# Shaping a minibinder against the phosphatase SSU72

The target is SSU72 from Streptophytina, a phosphatase that acts on the C-terminal domain of RNA polymerase II. The site of interest consists of two strands and the helices and loops beside them.

Target sequence: MKFRYAMVCSSNQNRSMEAHSLLKRHGFDVSSYGTGAHVKLPGPSLREPNVYDFGTPYKQMFDDLRRKDPELYKRNGILPMLKRNSGVKLAPQRWQDNAADGSFSVVFTFEEKVFDMVLEDLHNRDHVLLKSVLVINLEVKDNHEEAAVGGQLTLELCQKIEAVESWEDSIDEIITAFEAKHRRKLVYSISFY

Starting binder, 63 residues in three helices: VVEHILRGKTLEEQLAIVDEKLDILSRMRKKAKRLGNRAALRMLEDVLVELREARRRTLAAMS

Predicted starting complex, target first:
Amino acid sequence: MKFRYAMVCSSNQNRSMEAHSLLKRHGFDVSSYGTGAHVKLPGPSLREPNVYDFGTPYKQMFDDLRRKDPELYKRNGILPMLKRNSGVKLAPQRWQDNAADGSFSVVFTFEEKVFDMVLEDLHNRDHVLLKSVLVINLEVKDNHEEAAVGGQLTLELCQKIEAVESWEDSIDEIITAFEAKHRRKLVYSISFY
Amino acid sequence: VVEHILRGKTLEEQLAIVDEKLDILSRMRKKAKRLGNRAALRMLEDVLVELREARRRTLAAMS
Repeated sequence: MKFRYAMVCSSNQNRSMEAHSLLKRHGFDVSSYGTGAHVKLPGPSLREPNVYDFGTPYKQMFDDLRRKDPELYKRNGILPMLKRNSGVKLAPQRWQDNAADGSFSVVFTFEEKVFDMVLEDLHNRDHVLLKSVLVINLEVKDNHEEAAVGGQLTLELCQKIEAVESWEDSIDEIITAFEAKHRRKLVYSISFY
Repeated sequence: VVEHILRGKTLEEQLAIVDEKLDILSRMRKKAKRLGNRAALRMLEDVLVELREARRRTLAAMS
């Protein structure tokens, strides 16, 4: 594969991991991250989320939530999600804490807040490589069904990006055609390492 | 910043790196301007000046 891809959402659980799983199965060079301060998963109510630190293994979260309420977390899809995630990598990783993973060619985000956070983080780096990076936002609601759709769209777009010699020359044409085909808005910007 | 990517390179390697970066980043500057990304535009304009100066110095040293 020619390019390195990063899939980024808030908690590195649903939207980024759906895309990560799909791209990995298709042989892409892909990583995933979250930009939040903590990992948040739905709990019994909106005021009672399950909160974990980045770096907590997905298997550990799976075991913890199965112990707390196996019926709830099976029914709301969290246990199947955590099991899928554990097959992809050990633990959720925080975008801001993992600059040592090196440069990415293309970064996907799935909500505007995360898109802005990634661009701000990249802007505040030392820029010692002078290597360009494409940042694309595909707005995806944080539920299992929309994340699956978003993952498939992301895979298709990455396949088109991977097929060109230089994304810098082709990205506007690629995005325009993709938006027309899927009737889905994409916002992108650029930065550099 | 530009000095960092040129450190330890021969003059021929330095010129090749600078020419590649000038080409890519000039196109990225045009994209940043069209997208209205003023932070990226300012950074790119500064880096492009530094790259043009580095190119001039490298060519002078090769002659």

All structures and outcomes here are computed predictions, untested by experiment. On the target, the strands carry Leu130 to Ser132 and Tyr188 to Phe192. Nearby lie His123, a loop from His127 to Leu129, and an acidic helix bearing Glu168, Asp169 and Asp172. Residues numbered 63 or below always belong to the binder. Each step is compared with the parent sequence, the best design so far.

## Helices 2 and 3 across the site

What happens with tyrosine in place of Ala32 on helix 2 and isoleucine in place of Ala39 on helix 3? The alanines only graze the target's Ile190 and His123, respectively. The variant ranks worse, and the parent stays. The binder can no longer be placed reliably, so no contacts reveal which mutation is responsible.

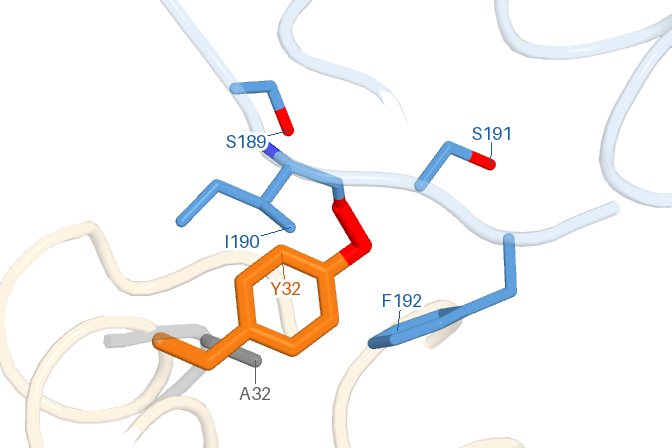
Tyrosine (orange) in place of Ala32 (gray), with target residues Ser189 to Phe192 in blue. Here and below, any dashes link polar atoms that lie close in one sampled model; a bond that most other predictions lack is treated as absent in the text.

What about phenylalanine in place of Leu25, with glutamate in place of Ala39? Leu25, on helix 2, has no lasting contact, and Ala39 just reaches His123. This pair ranks far better and becomes the parent sequence. Phe25 lies against Leu130 and Phe192, and Glu39 touches and hydrogen-bonds to His123, although Met28 leaves Trp167 and Glu168. The ring probably covers hydrophobic surface that leucine misses, but either mutation may contribute.

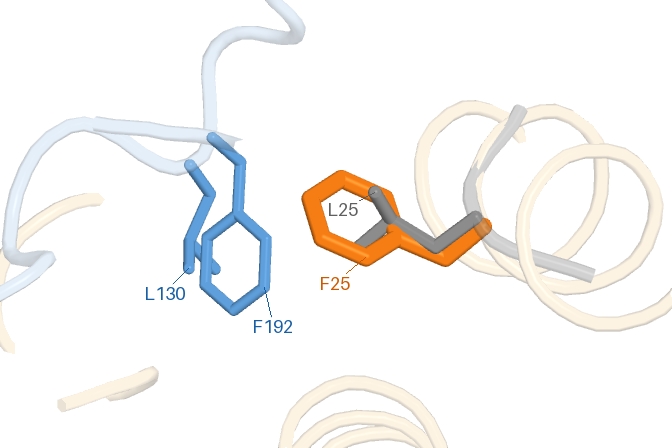
Phenylalanine in place of Leu25, beside the target's Leu130 and Phe192.

How does the binder fare with lysine in place of Arg27 and valine in place of Leu44? Arg27, on helix 2, forms a salt bridge with Asp169, while Leu44, on helix 3, meets Phe192. The mutations are expected to enhance affinity greatly, and both are carried forward. Lys27 keeps the bridge and also rests along Glu168 and Asp169, and Val44 still meets Phe192. Lysine may fit the acidic helix more closely, or valine may ease crowding.

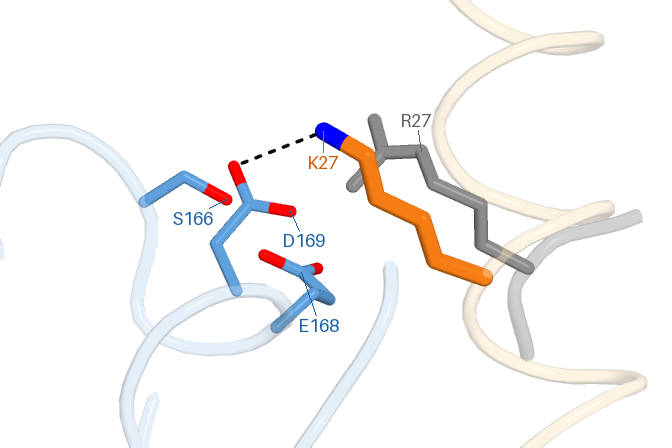
Lysine in place of Arg27, near the target's Ser166, Glu168 and Asp169.

What follows from histidine in place of Lys21 and methionine in place of Glu39? Lys21, on helix 2, touches Leu130 and hydrogen-bonds to its backbone, and Glu39 leans on His123. The design ranks worse. The replacements preserve those contacts, and Lys31 even gains packing against Asp172 and Tyr188, so the contacts leave the decline unexplained.

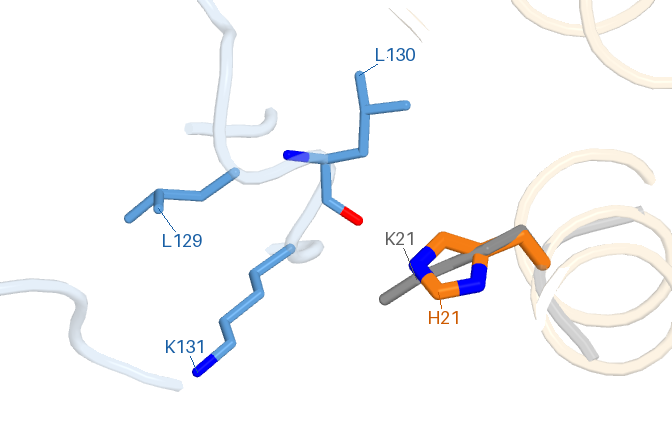
Histidine in place of Lys21, with the target's Leu129, Leu130 and Lys131.

And histidine in place of Lys27, with methionine in place of Leu35? Lys27 lies along Glu168 and pairs with Asp169, while Leu35, further along helix 2, touches Tyr188. A large reduction in affinity is expected, and no dependable arrangement of the complex emerges. Histidine, shorter and mostly neutral, is plausibly a poor partner for aspartate, though methionine may share the blame.

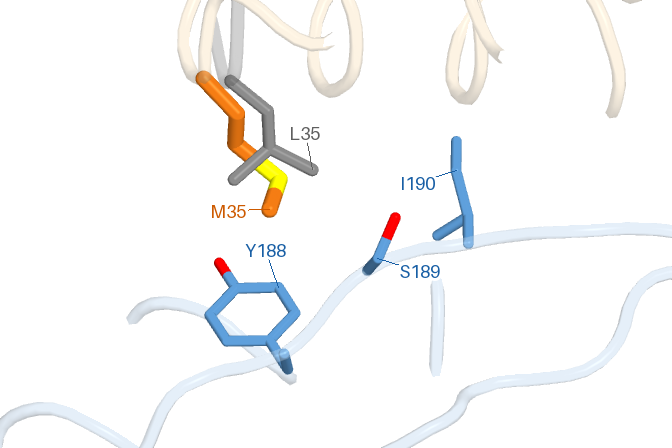
Methionine in place of Leu35, beside the target's Tyr188, Ser189 and Ile190.

## Around His123, the adjoining loop and the strands

Does it matter if helix 3 carries isoleucine in place of Glu39 and lysine in place of Met43? Both old residues contact His123, and Met43 also reaches His127 and Phe192. The ranking hardly moves, so the parent is retained. All that packing persists, and Lys43 adds a hydrogen bond to the backbone of His123. Lysine's long carbon chain may stand in for methionine.

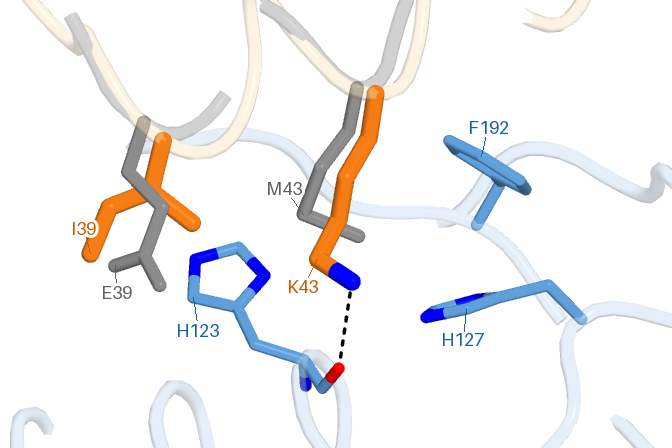
Lysine in place of Met43 and isoleucine in place of Glu39, with the target's His123, His127 and Phe192.

On helix 1, what comes of glutamine in place of His4 and phenylalanine in place of Ile5? His4 sits against Val128, and Ile5 against Leu129 and Leu130. This step ranks worse. Gln4 merely brushes Val128, and Phe5 only skims Val128 and Leu129, suggesting that the pair fits the loop less snugly.

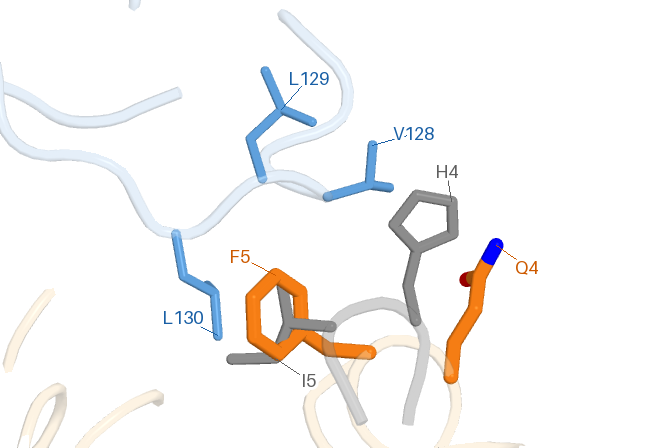
Phenylalanine in place of Ile5 and glutamine in place of His4, near the target's Val128 to Leu130.

What would you expect from methionine in place of Ile24 and aspartate in place of Glu39? Ile24, on helix 2, makes glancing contact with Ser132 and Glu168, while Glu39 rests on His123. Predicted affinity falls. Met24 settles against Lys131 and Ser132, but Asp39 has no persistent partner. Aspartate keeps the charge yet is one carbon shorter, so lost reach is a possible cause.

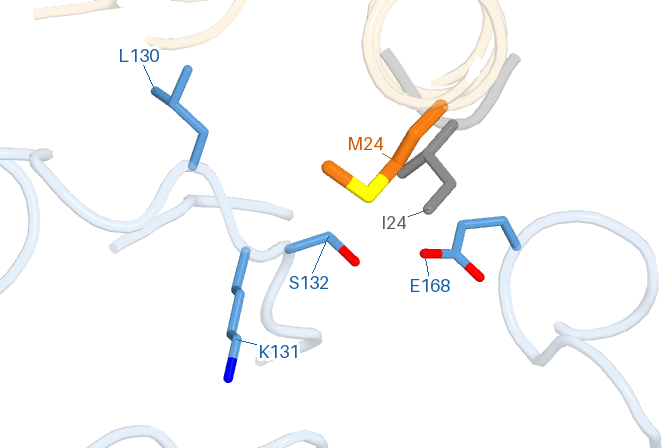
Methionine in place of Ile24, with the target's Leu130 to Ser132 and Glu168.

How about serine in place of Val1 and arginine in place of His4? Val1, at the binder's tip, contacts Leu130, and His4 contacts Val128. The variant ranks about level with the parent and is not adopted. Ser1 lightly touches His127, Val128 and Leu130, while Arg4 maintains the packing against Val128, which apparently does not require histidine.

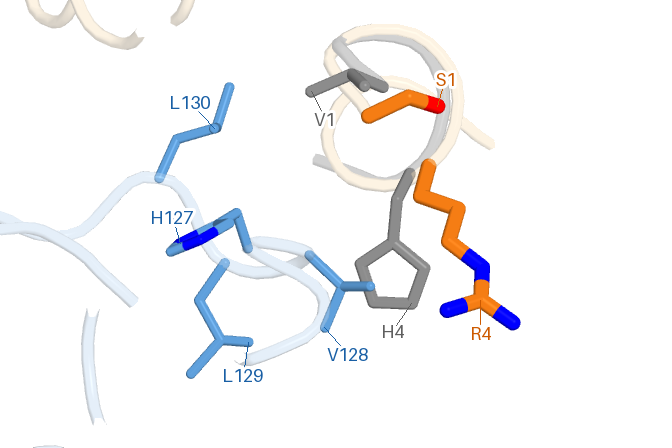
Serine in place of Val1 and arginine in place of His4, along the target's His127 to Leu130.

What do tyrosine in place of Glu39 and tryptophan in place of Met43 bring? Both outgoing residues meet His123, with Met43 extending to His127 and Phe192. Together they are expected to reduce affinity. Tyr39 touches His123 and hydrogen-bonds to its backbone, while Trp43 keeps only His127 and Phe192. Despite gains for Met28 and Asn37, the binder's His4, Ile5 and Lys21 lose packing along Val128 to Leu130. The bulky rings may shift the binder away from that stretch.

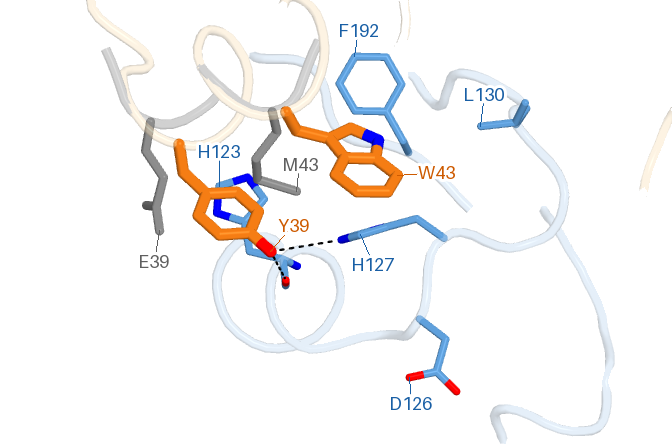
Tryptophan in place of Met43 and tyrosine in place of Glu39, near the target's His123, His127 and Phe192.

Where do valine in place of Met28 and histidine in place of Glu39 lead? Met28 spans Ser132, Ile190 and Phe192 from helix 2, and Glu39 adjoins His123. The result ranks far worse. His39 keeps that contact and forms a hydrogen bond there, but Val28 misses Ser132. Lys21, Lys27 and Val47 also lose packing, although Ile24 gains some. A short, branched residue at position 28 probably cannot bridge the strands, though its effect is not isolated.

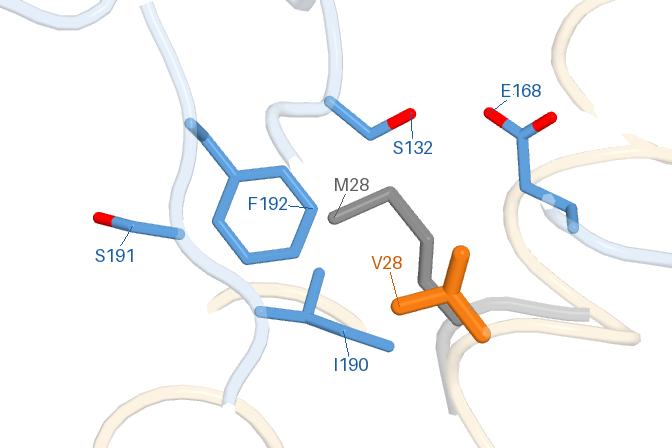
Valine in place of Met28, with the target's Ser132, Glu168, Ile190 and Phe192.

## The acidic helix and the strands beside it

What is the effect of glycine in place of Val1 and isoleucine in place of Lys31? Val1 touches Leu130, while Lys31, on helix 2, forms a salt bridge with Asp172 and a hydrogen bond to the backbone of Glu168. The design ranks better and takes over as the parent sequence. Gly1 makes backbone-to-backbone hydrogen bonds with His127 and Val128, and Ile31 nestles against Glu168 and Ile190. A flexible terminus, added nonpolar packing or both may outweigh the lost salt bridge.

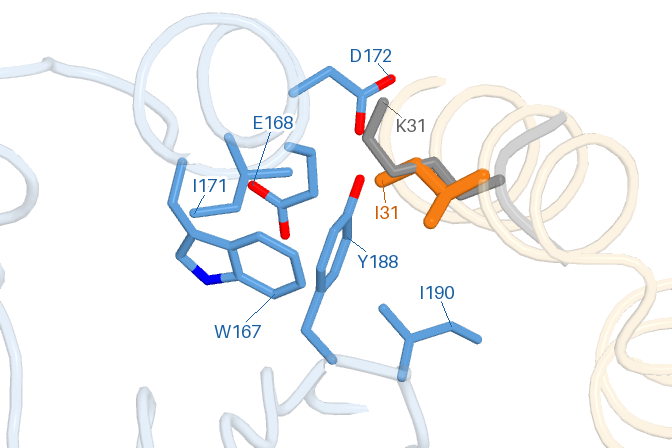
Isoleucine in place of Lys31, among the target's Glu168, Asp172, Tyr188 and Ile190.

How does this parent respond to arginine in place of Lys27 and tyrosine in place of Ala40? Lys27 engages Glu168 and Asp169, and Ala40, on helix 3, scarcely reaches Ile190. The combination ranks worse. Arg27 retains lysine's contacts and hydrogen-bonds to Ser166, Tyr40 meets Ser191, and Ile31 reaches Tyr188. However, the hydrogen bonds from Gly1 to His127 and from Asn37 to Ser189 disappear, perhaps because accommodating tyrosine displaces the binder.

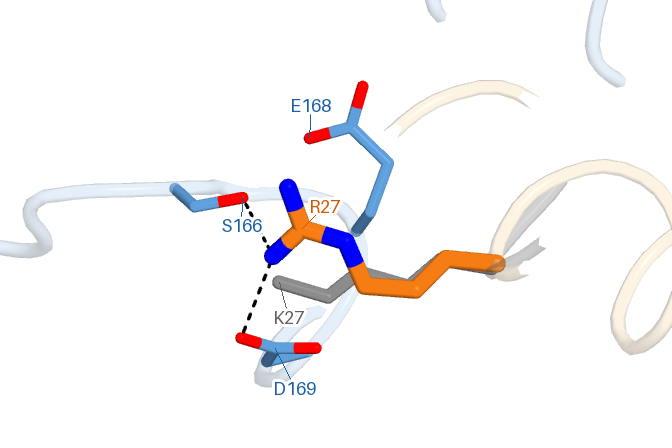
Arginine in place of Lys27, beside the target's Ser166, Glu168 and Asp169.

What of leucine in place of Ile24 together with valine in place of Phe25? Ile24 grazes Ser132 and Glu168, and Phe25 covers Leu130 and Phe192. These mutations are expected to reduce affinity sharply. Leu24 contacts Glu168, and Val25 keeps Phe192 but loses Leu130. Val2 and Met43 gain contacts, while Gly1 loses its bond to His127. Valine seems too small to replace the ring.

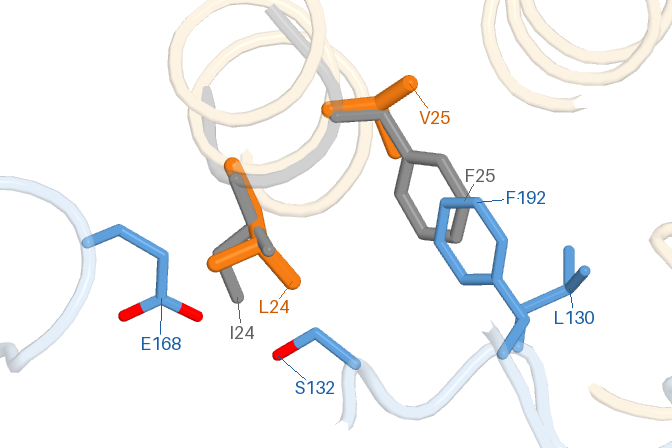
Valine in place of Phe25 and leucine in place of Ile24, with the target's Leu130, Ser132, Glu168 and Phe192.

How do valine in place of Ile5 and proline in place of Leu35 compare with the parent? Ile5 contacts Leu129 and Leu130, and Leu35 contacts Tyr188. The ranking is essentially unchanged, and the parent stands. Val5 keeps both partners, Pro35 has no regular contact, and Arg34 loses its salt bridge with Asp172. Ile31 trades Glu168 for Ile171 and Tyr188, and Ala32 meets Ile190, which may compensate.

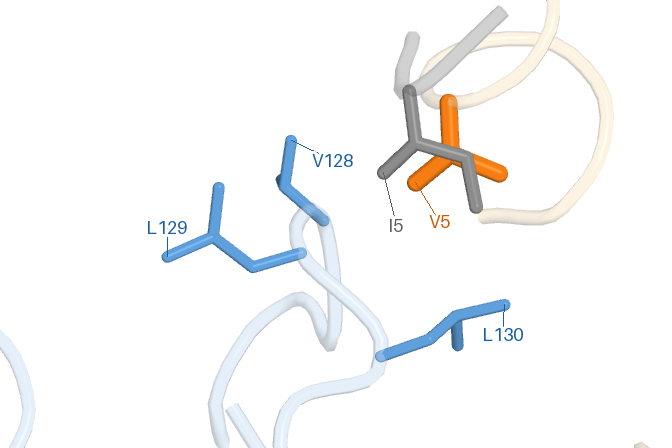
Valine in place of Ile5, near the target's Val128, Leu129 and Leu130.

What if valine in place of Phe25 comes with histidine in place of Asn37? Phe25 lies across Leu130 and Phe192, and Asn37, in a binder loop, hydrogen-bonds to Ser189. This variant ranks worse. His37 preserves the bond and adds packing, but Val25 again misses Leu130. Amid other rearrangements, Lys21 loses packing against Leu130, and Ile31 against Ile190. Both steps with Val25 fall behind, which points to the missing ring as a cause.

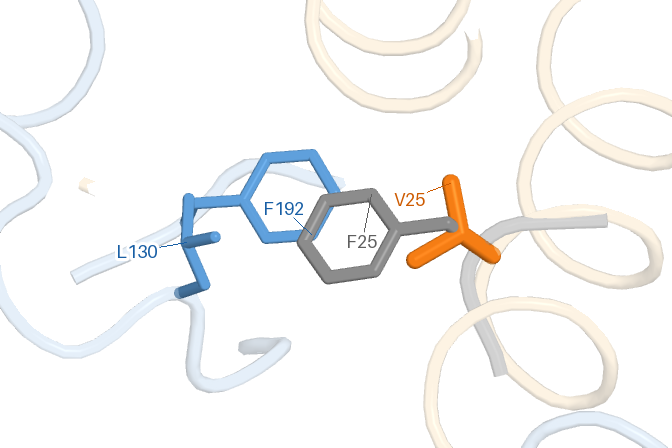
Valine in place of Phe25, beside the target's Leu130 and Phe192.

## The whole interface

The best design carries Gly1, Phe25, Lys27, Ile31, Glu39 and Val44. It ranks far better than the start, and its interface is predicted with confidence.

Its sequence: GVEHILRGKTLEEQLAIVDEKLDIFSKMRKIAKRLGNREALRMVEDVLVELREARRRTLAAMS

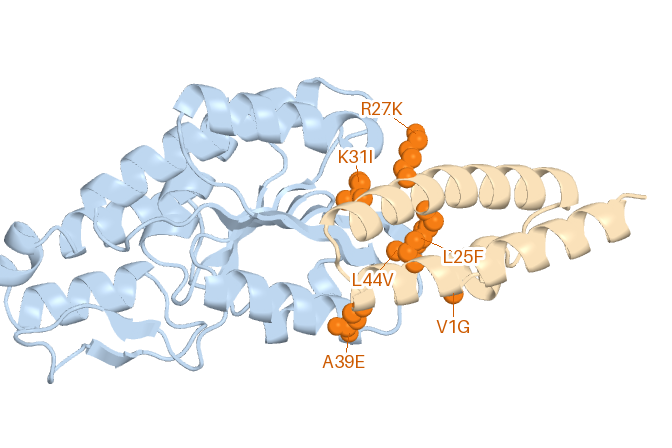
The whole complex, with the target pale blue, the binder pale orange and side chains that differ from the start as orange spheres.

What, then, does this target want? Because the mutations come in pairs, individual preferences remain inferences. The predictions favor hydrophobic cover over the target's Leu130, Ile190 and Phe192: an aromatic ring at binder position 25, a long, flexible side chain at 28, and branched nonpolar residues at 31, 44 and 47. Around this center, they favor lysine at 27 facing Asp169, glycine at 1 and an aliphatic residue at 5 along the loop, and enough length at 39 to reach His123. Lys21 and Asn37 supply hydrogen bonds to the strands, while position 43 appears to accept methionine or lysine. The predictions argue against shrinking positions 25 or 28, against histidine at 21 or 27, and against large aromatic rings at 5, 32, 39, 40 or 43.